# Editing an antibody Fv against a Pseudomonas carrier domain-containing protein

The target was a carrier domain-containing protein from Pseudomonas.

Target sequence: MGLSVVEISVEAKVAYILSEYLGVSCKLESCLRIVEDLNVDSMGVVEIVVLIGEEFDIEVPPDQVARWRSVMDIINTVQDVLRR

Starting Fv, numbered sequentially along each chain: VH: QVQLQQSDAELVKPGASVKISCKASGYTSTRYYIHWAKQKPEQGLEWIGYIQLSSGSTKYNEKFKGKATLTADKSSSTAYMQLNSLTSEDSAVYFCKRSPKEHWGQGTTLTVSS VL: DIQMTQSPASLSVSVGETVTITCRASENIDYLLAWYQQKQGKSPQLLVYAAAALADGVPSRFSGSGSGTQYSLKINSLQSEDFGSYYCQHAYETPWTFGGGTRLEIK

Co-folded model of the target and the binder:
């Protein structure tokens, strides 16, 4: 695994939060799609945004949320906001 | 302090059934789960299963299928665990726990004695 | 089912010491692991989630680490309030099993 300690922490936290919200594991090695693979509806996306924002103490950019398709997109958003 | 409120301790005879409740209050999420765990005195914790409160969807540890039945009353935000055909091996403290945004109930002591 | 092997089962230590508790999973759990503290007669309380993330209000003397099948909880400079039992639990797939526990006692 070539990921940095900081990147692993964000990925692990996001996977954990999603696994708790969905009641099933969100395996890090999967390019899971939020709607198609995890069956998240629009209310679910809103609730995930709240959970992520609270977890990382960030404001999740709405324009990025609108483009979210996969779990990796969520991870990338968090990493981008934290680098600012 | 806001936590899940569980029903009172139970003393029952072998062969009986019991239904333990776990009332969740003050939560804003529409999707959350009530997990149940068993702890015998001076022993570790065993995960029993969960119920998604809004849908009634459940998952069980195979060890507890047939022993435990998880149900929920969405209108009162209350989860229930029924334990059937009680034996002394069922004597334990039973906890409920909410996820996500974790909170634990206070535990319900079940004593099964002849 | 994924088995969680937690060690040691018990420790007798003095205030100020550093302790390490380990959990080994029978297969990869991808950081989907939590650590709980349980005081006698009380409910478990979350200490660490996602292998290394501290829950709110948990003192920085606690730290989690690990990857794959091997995870650890470390307590630096043990305080009197840290005595009790500790459990790991994975959240990788159901059943979400707990480790066997570690009782931490005053020497």
């Amino acid at each position: 695994m070539g990921l940095s300690v900081v990147e692993i922490s964000v990925e692990a936290k996001v996977a954990y939060i999603l696994s708790e919200y969905l009641g099933v594991s969100c395996k890090l090695e999967s390019c899971l799609r939020i709607v198609e693979d995890l069956n998240v509806d629009s209310m679910g996306v809103v609730e995930i945004v709240v959970l992520i924002g609270e977890e990382f103490d960030i404001e999740v950019p709405p324009d990025q949320v609108a483009r979210w398709r996969s779990v990796m997109d969520i991870i990338n958003t968090v990493q981008d906001v934290l680098r600012r | 302090q806001v936590q899940l409120q569980q029903s009172d301790a139970e003393l029952v005879k072998p062969g009986a059934s019991v239904k333990i409740s776990c009332k969740a209050s003050g939560y804003t999420s529409t999707r959350y789960y009530i997990h149940w765990a068993k702890q015998k005195p001076e022993q570790g914790l065993e995960w029993i299963g969960y119920i998604q409160l809004s849908s009634g969807s459940t998952k069980y540890n195979e060890k507890f299928k047939g022993k435990a039945t998880l149900t929920a009353d969405k209108s009162s935000s209350t989860a229930y665990m029924q334990l059937n055909s009680l034996t002394s091996e069922d004597s334990a403290v039973y906890f409920c726990k909410r996820s996500p945004k974790e909170h634990w109930g206070q535990g319900t002591t079940l004593t099964v004695s002849s | 089912d994924i088995q969680m092997t937690q060690s040691p089962a018990s420790l007798s230590v003095s205030v100020g010491e550093t302790v390490t508790i380990t959990c080994r999973a029978s297969e990869n759990i991808d950081y989907l692991l939590a650590w709980y503290q349980q005081k006698q007669g009380k409910s478990p309380q979350l200490l660490v989630y996602a292998a290394a993330a501290l829950a709110d209000g948990v003192p920085s003397r606690f730290s989690g680490s690990g990857s794959g099948t091997q995870y650890s909880l470390k307590i630096n400079s043990l305080q009197s309030e840290d005595f009790g039992s500790y459990y790991c639990q994975h959240a990788y797939e159901t059943p979400w099993t707990f480790g066997g526990g570690t009782r931490l006692e005053i020497k």

All structures and binding outcomes described here were predicted by computation, and none was measured.

## Design 1: heavy-chain R31I and light-chain W96H

Heavy-chain R31 lay against target Y21 and L22 and hydrogen-bonded to their backbone, while light-chain W96 covered target G23. The double edit ranked worse than the starting design.

I31 touched target Y21 and E47, H96 found no lasting partner, and the binder shifted. Isoleucine's side chain cannot donate hydrogen bonds, which may explain part of the decline.

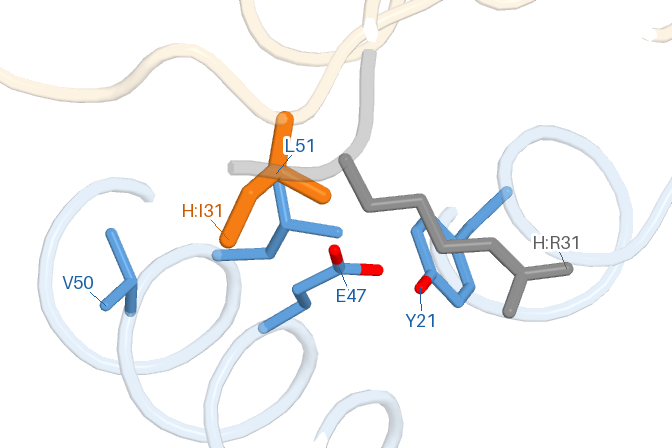
Heavy-chain R31I near target Y21, E47, V50 and L51, with the old binder overlaid on the new pose (old side chain gray, new orange, target blue). Each close-up shows one of several predicted models, with close polar atoms joined by dashes; the text follows the consensus of the predictions, so the two can differ.

## Design 2: heavy-chain R31G and P100E

Here R31, with its bonds to the target backbone, was replaced along with P100, which rested on target E20, Y21 and L51. The result ranked far worse than the start.

No reliable binding arrangement emerged. Plausibly, glycine gave up useful contacts while glutamate brought a negative charge too near target E20.

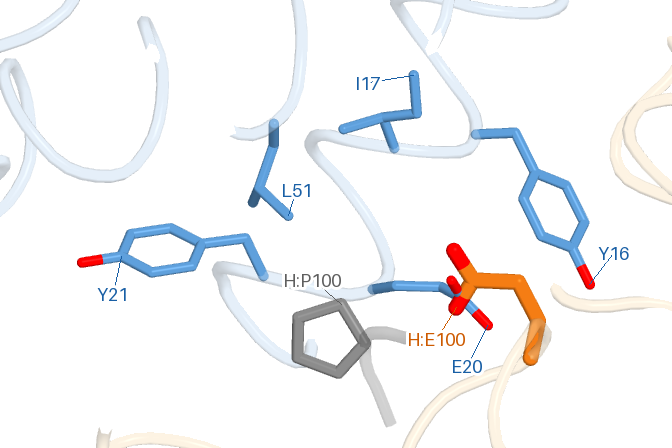
Heavy-chain P100E, overlaid on the earlier pose, near target E20, Y21 and L51.

## Design 3: heavy-chain P100A and light-chain Y31A

Heavy-chain P100 contacted target E20, Y21 and L51, and light-chain Y31 covered target I8 and A12. With alanine at both sites, the design ranked worse than the start.

A100 made a backbone hydrogen bond to target E20, but A31 only grazed target A12. Reduced nonpolar contact at either site could have been responsible.

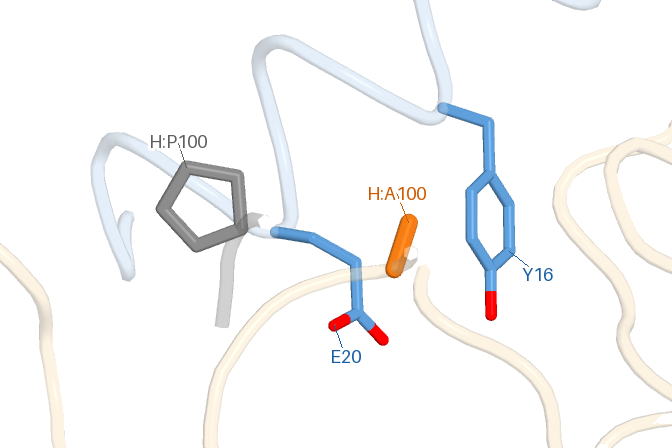
Heavy-chain P100A near target Y16 and E20, with the old binder overlaid on the new pose.

## Design 4: heavy-chain P100N and light-chain A50Q

The same proline was changed together with light-chain A50, which nestled among target A12, K13 and Y16. This pair ranked far worse than the start.

The complex could not be modelled with confidence. Glutamine may have been too large for the space that alanine occupied.

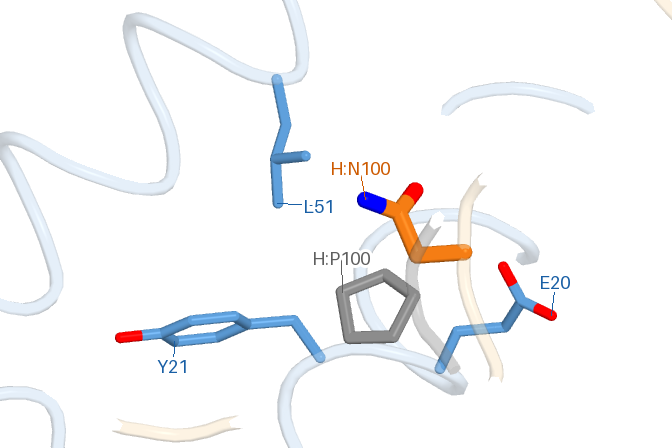
Heavy-chain P100N, overlaid on the earlier pose, near target E20, Y21 and L51.

## Design 5: heavy-chain Y50T and P100N

P100N was next paired with an edit to Y50, which touched target G23 and hydrogen-bonded to its backbone. Against the start, the design ranked worse.

T50 made no consistent contact, and N100 kept only target L51, so lost packing was a likely cost. The milder decline than in design 4 hinted that light-chain A50Q had contributed there.

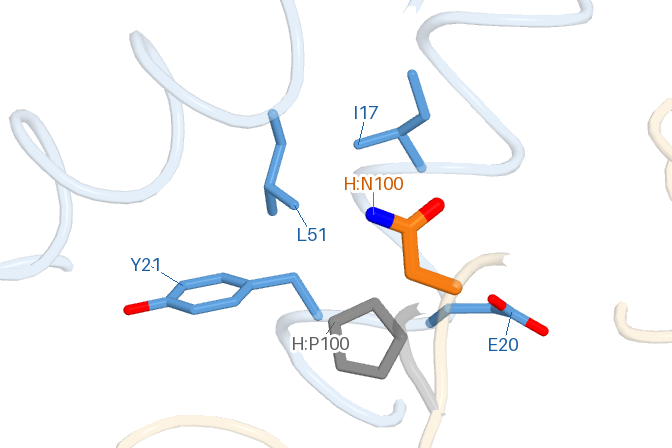
Heavy-chain P100N near target I17, E20, Y21 and L51.

## Design 6: light-chain L33A

L33 only brushed target Y16. Shortening it gave a design that ranked worse than the start.

A33 brushed Y16 too, so direct contact did not explain the result. Elsewhere, heavy-chain T30 lost its hydrogen bonds to target E47. Leucine may have supported the shape of its loop, CDR-L1.

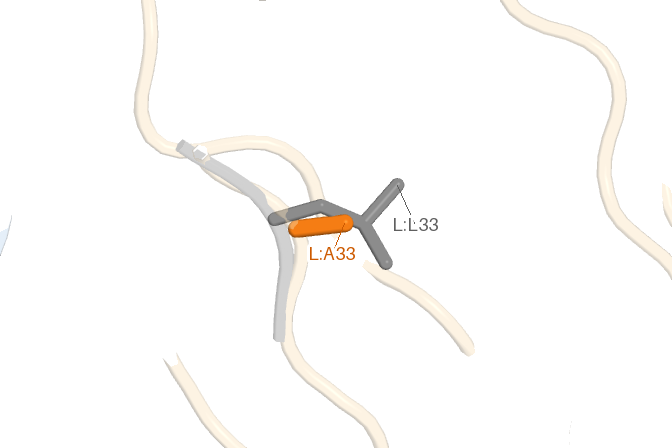
Light-chain L33A, with no target residue near enough to draw.

## Design 7: heavy-chain E102D and light-chain A91V

Heavy-chain E102 sat near the like-charged target E20, and light-chain A91 scarcely reached target Y16. This design ranked better than the start and became the current lead, carrying both edits forward.

D102 had no persistent target contact, while V91 pressed against target Y16. The binder shifted, and heavy-chain R31 gained a salt bridge to target D41. Less repulsion, fuller hydrophobic packing or both may have helped.

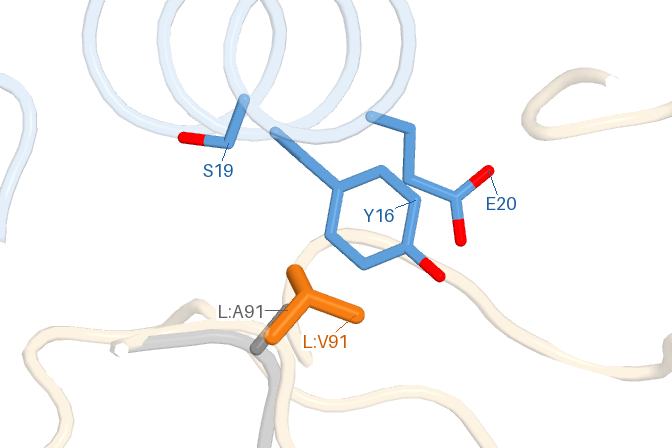
Light-chain A91V near target Y16, S19 and E20.

## Design 8: light-chain L32K and L33F

L32 lay against target A15 and Y16, and L33 skimmed Y16. Replacing both produced a design that ranked far worse than the current lead.

K32 kept A15 and bonded to the backbone of target L28, but left Y16. F33 remained marginal. A charge on this largely nonpolar patch, or extra bulk within the loop, may have been costly.

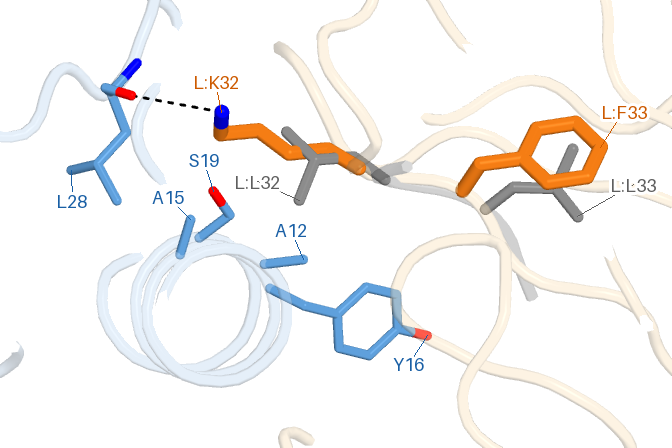
Light-chain L32K and L33F near target A15, Y16 and L28.

## Design 9: heavy-chain Y33D and light-chain Y92P

Heavy-chain Y33 covered target L22 and G23 and bonded to the L22 backbone. Light-chain Y92 touched target K27 and shared a backbone hydrogen bond with it. The variant ranked far worse than the current lead.

In a shifted pose, D33 hardly reached target G23, and P92 met target Y16, S19 and E20. Proline's restricted backbone, or the new acid facing an acidic target, may have been unfavorable.

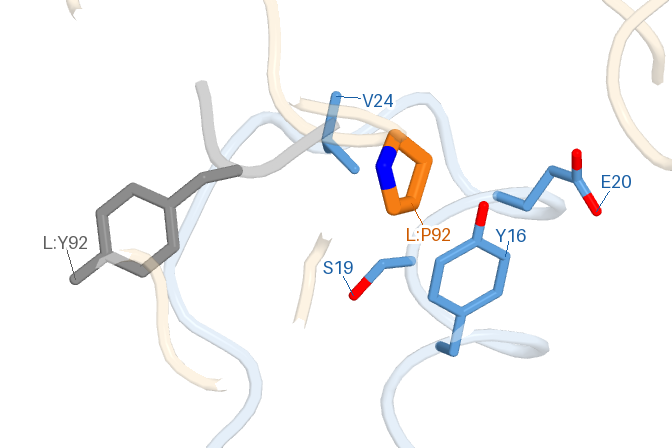
Light-chain Y92P near target Y16, S19, E20 and V24, with the old binder overlaid on the new pose.

## Design 10: heavy-chain Y27E and light-chain A34R

Heavy-chain Y27 grazed target E47, and light-chain A34 rested on target Y16. Compared with the current lead, this design ranked far worse.

E27 made no stable contact. R34 hydrogen-bonded to Y16 and formed a salt bridge with target E20, but heavy-chain K97 lost its own bridge to E20. Arginine may simply have displaced an existing partner while crowding the site.

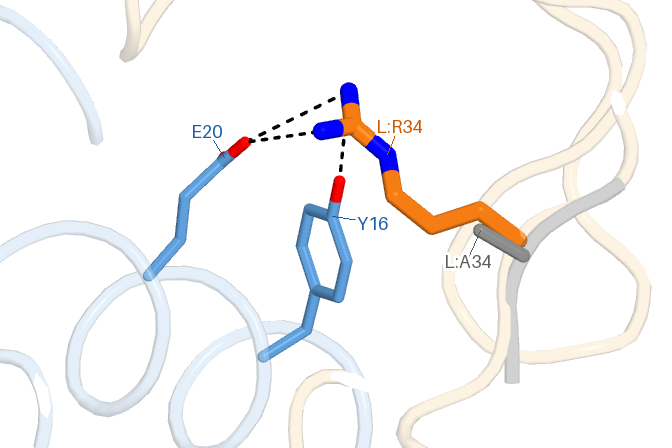
Light-chain A34R near target Y16 and E20.

## Design 11: heavy-chain P100I and light-chain Y31G

In the current lead, heavy-chain P100 touched target E20, and light-chain Y31 covered target I8 and A12. The edited design ranked far worse.

I100 retained E20 and added a backbone hydrogen bond, whereas G31 lost hold of the target. As in design 3, removing the aromatic ring or proline's rigidity could explain the drop.

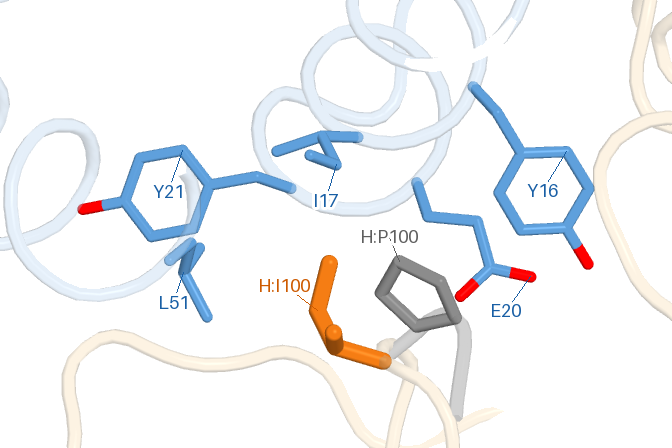
Heavy-chain P100I near target Y16, I17, E20, Y21 and L51.

## Design 12: heavy-chain Y33A and light-chain W96Y

Heavy-chain Y33 engaged target L22 and G23, while light-chain W96 now lay on target S19 and E20. The pair ranked better, and both edits joined the current lead.

A33 made only glancing contact, but Y96 hydrogen-bonded to target S19 and the V24 backbone. The binder moved, and heavy-chain H35 and Y50 gained bonds to the backbone of target E20 and L22, respectively. Alanine may have made room while tyrosine supplied a useful hydroxyl, though neither was tested alone.

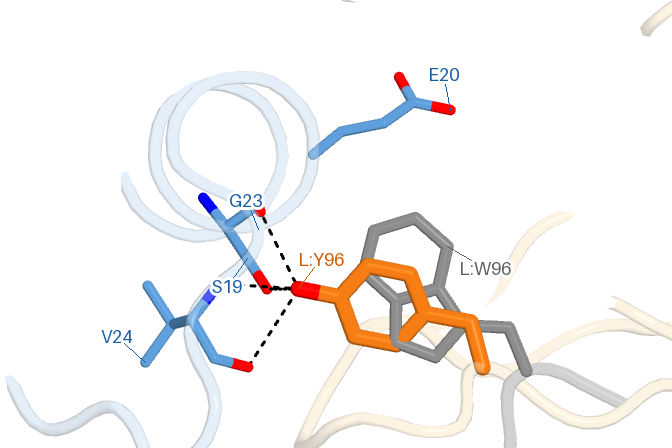
Light-chain W96Y near target S19, E20, G23 and V24.

## Design 13: heavy-chain S99A

S99 touched target E20 and hydrogen-bonded to its backbone. The alanine version ranked better and took over as the current lead.

A99 kept the contact without the bond. Light-chain T94 and Y96 gained packing against target G23 and S19, respectively. Serine's bond may not have repaid the cost of removing its hydroxyl from water.

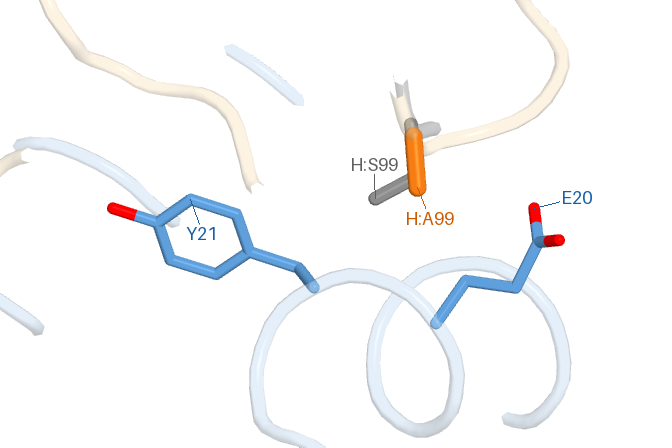
Heavy-chain S99A near target E20 and Y21.

## Design 14: heavy-chain A33Y and light-chain L33V

Heavy-chain A33 lightly touched target E20 and Y21, as light-chain L33 did target Y16. This combination ranked far worse than the current lead.

The restored tyrosine bonded to the target L22 backbone, but heavy-chain H35 and Y50 lost the bonds gained in design 12. V33 still only grazed Y16. The ring may have obstructed the newer arrangement, and valine may have unsettled CDR-L1.

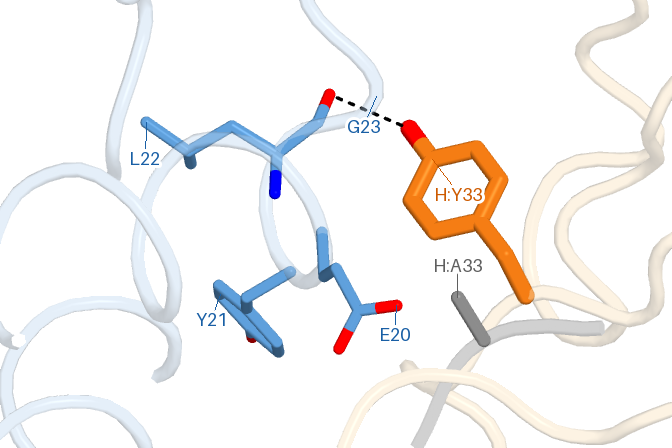
Heavy-chain A33Y near target E20, Y21, L22 and G23.

## Design 15: light-chain Y96R

Y96 bonded to the backbone of target S19 and V24 and lay against S19 and G23. Arginine here ranked worse than the current lead.

R96 kept those bonds and added a salt bridge to target E20, yet heavy-chain H35 lost its packing on E20 and heavy-chain K101 its backbone bond to it. The new bridge apparently did not offset the disruption.

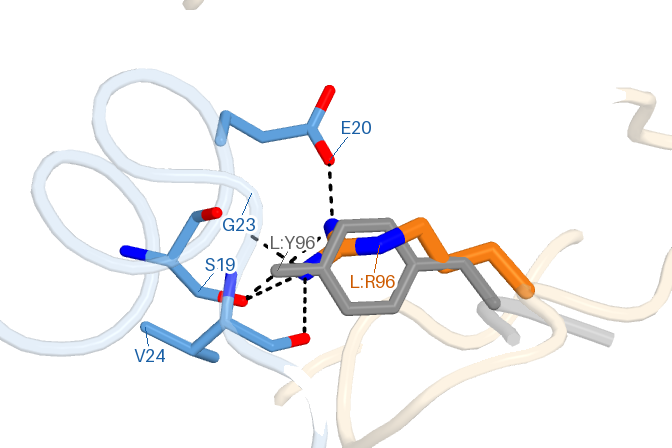
Light-chain Y96R near target S19, E20, G23 and V24.

## Design 16: light-chain L33V and Y96R

L33, at the edge of target Y16, was changed together with Y96, the partner of target S19, G23 and V24. Relative to the current lead, the design ranked far worse.

R96 again bridged to target E20 and V33 remained peripheral, but the pose changed. The steeper fall than with Y96R alone implicated L33V, consistent with a structural role for leucine.

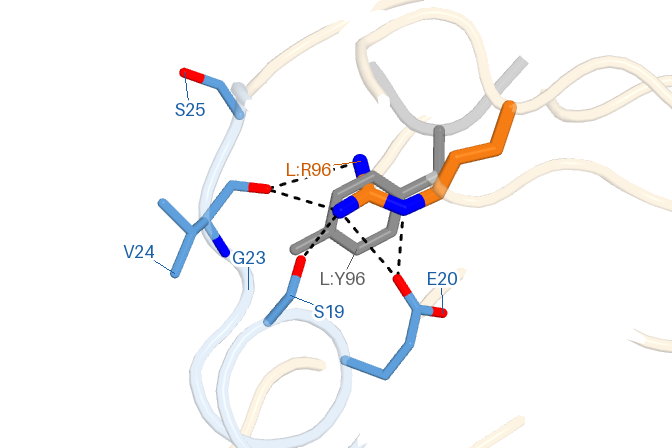
Light-chain Y96R near target S19, E20, G23, V24 and S25.

## The overall best design

Design 13 finished on top and ranked far better than the start, with a confidently predicted interface. It carried heavy-chain Y33A, S99A and E102D, and light-chain A91V and W96Y.

Final sequence: VH: QVQLQQSDAELVKPGASVKISCKASGYTSTRYAIHWAKQKPEQGLEWIGYIQLSSGSTKYNEKFKGKATLTADKSSSTAYMQLNSLTSEDSAVYFCKRAPKDHWGQGTTLTVSS VL: DIQMTQSPASLSVSVGETVTITCRASENIDYLLAWYQQKQGKSPQLLVYAAAALADGVPSRFSGSGSGTQYSLKINSLQSEDFGSYYCQHVYETPYTFGGGTRLEIK

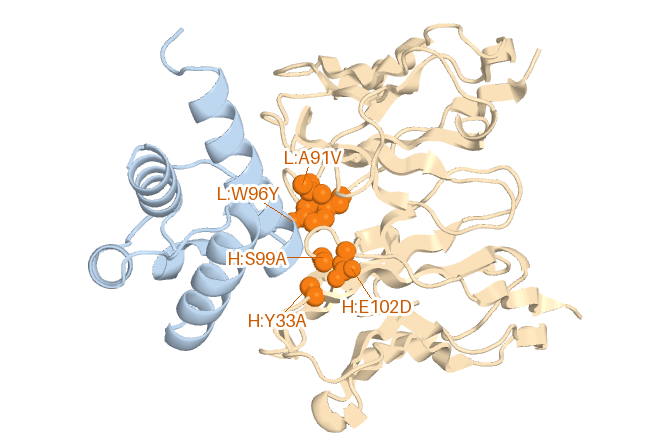
The final complex, with the target pale blue, the binder pale orange and side chains that differ from the start as orange spheres.

## What this target wanted from a binder

Along the target helix bearing A12, A15 and Y16, the predictions favored aromatic and nonpolar light-chain residues: Y31, L32, Y49 and V91, with small alanines at 34 and 50. Light-chain Y92 extended the contact to target K27 and L28.

From target S19 to V24, they favored hydrogen bonds to the backbone, supplied by heavy-chain H35, Y50 and Q52 and light-chain T94 and Y96. Alanines at heavy-chain 33 and 99 suited this arrangement, and heavy-chain P100 met target I17 and L51. Heavy-chain K97 and K101 paired with target E20 and E55, respectively.

The predictions disfavored designs that placed glutamate or an extra arginine near target E20, removed light-chain Y31, or replaced heavy-chain P100 or light-chain L33. Much of that evidence came from paired edits, so it applied more firmly to the combinations than to any single residue.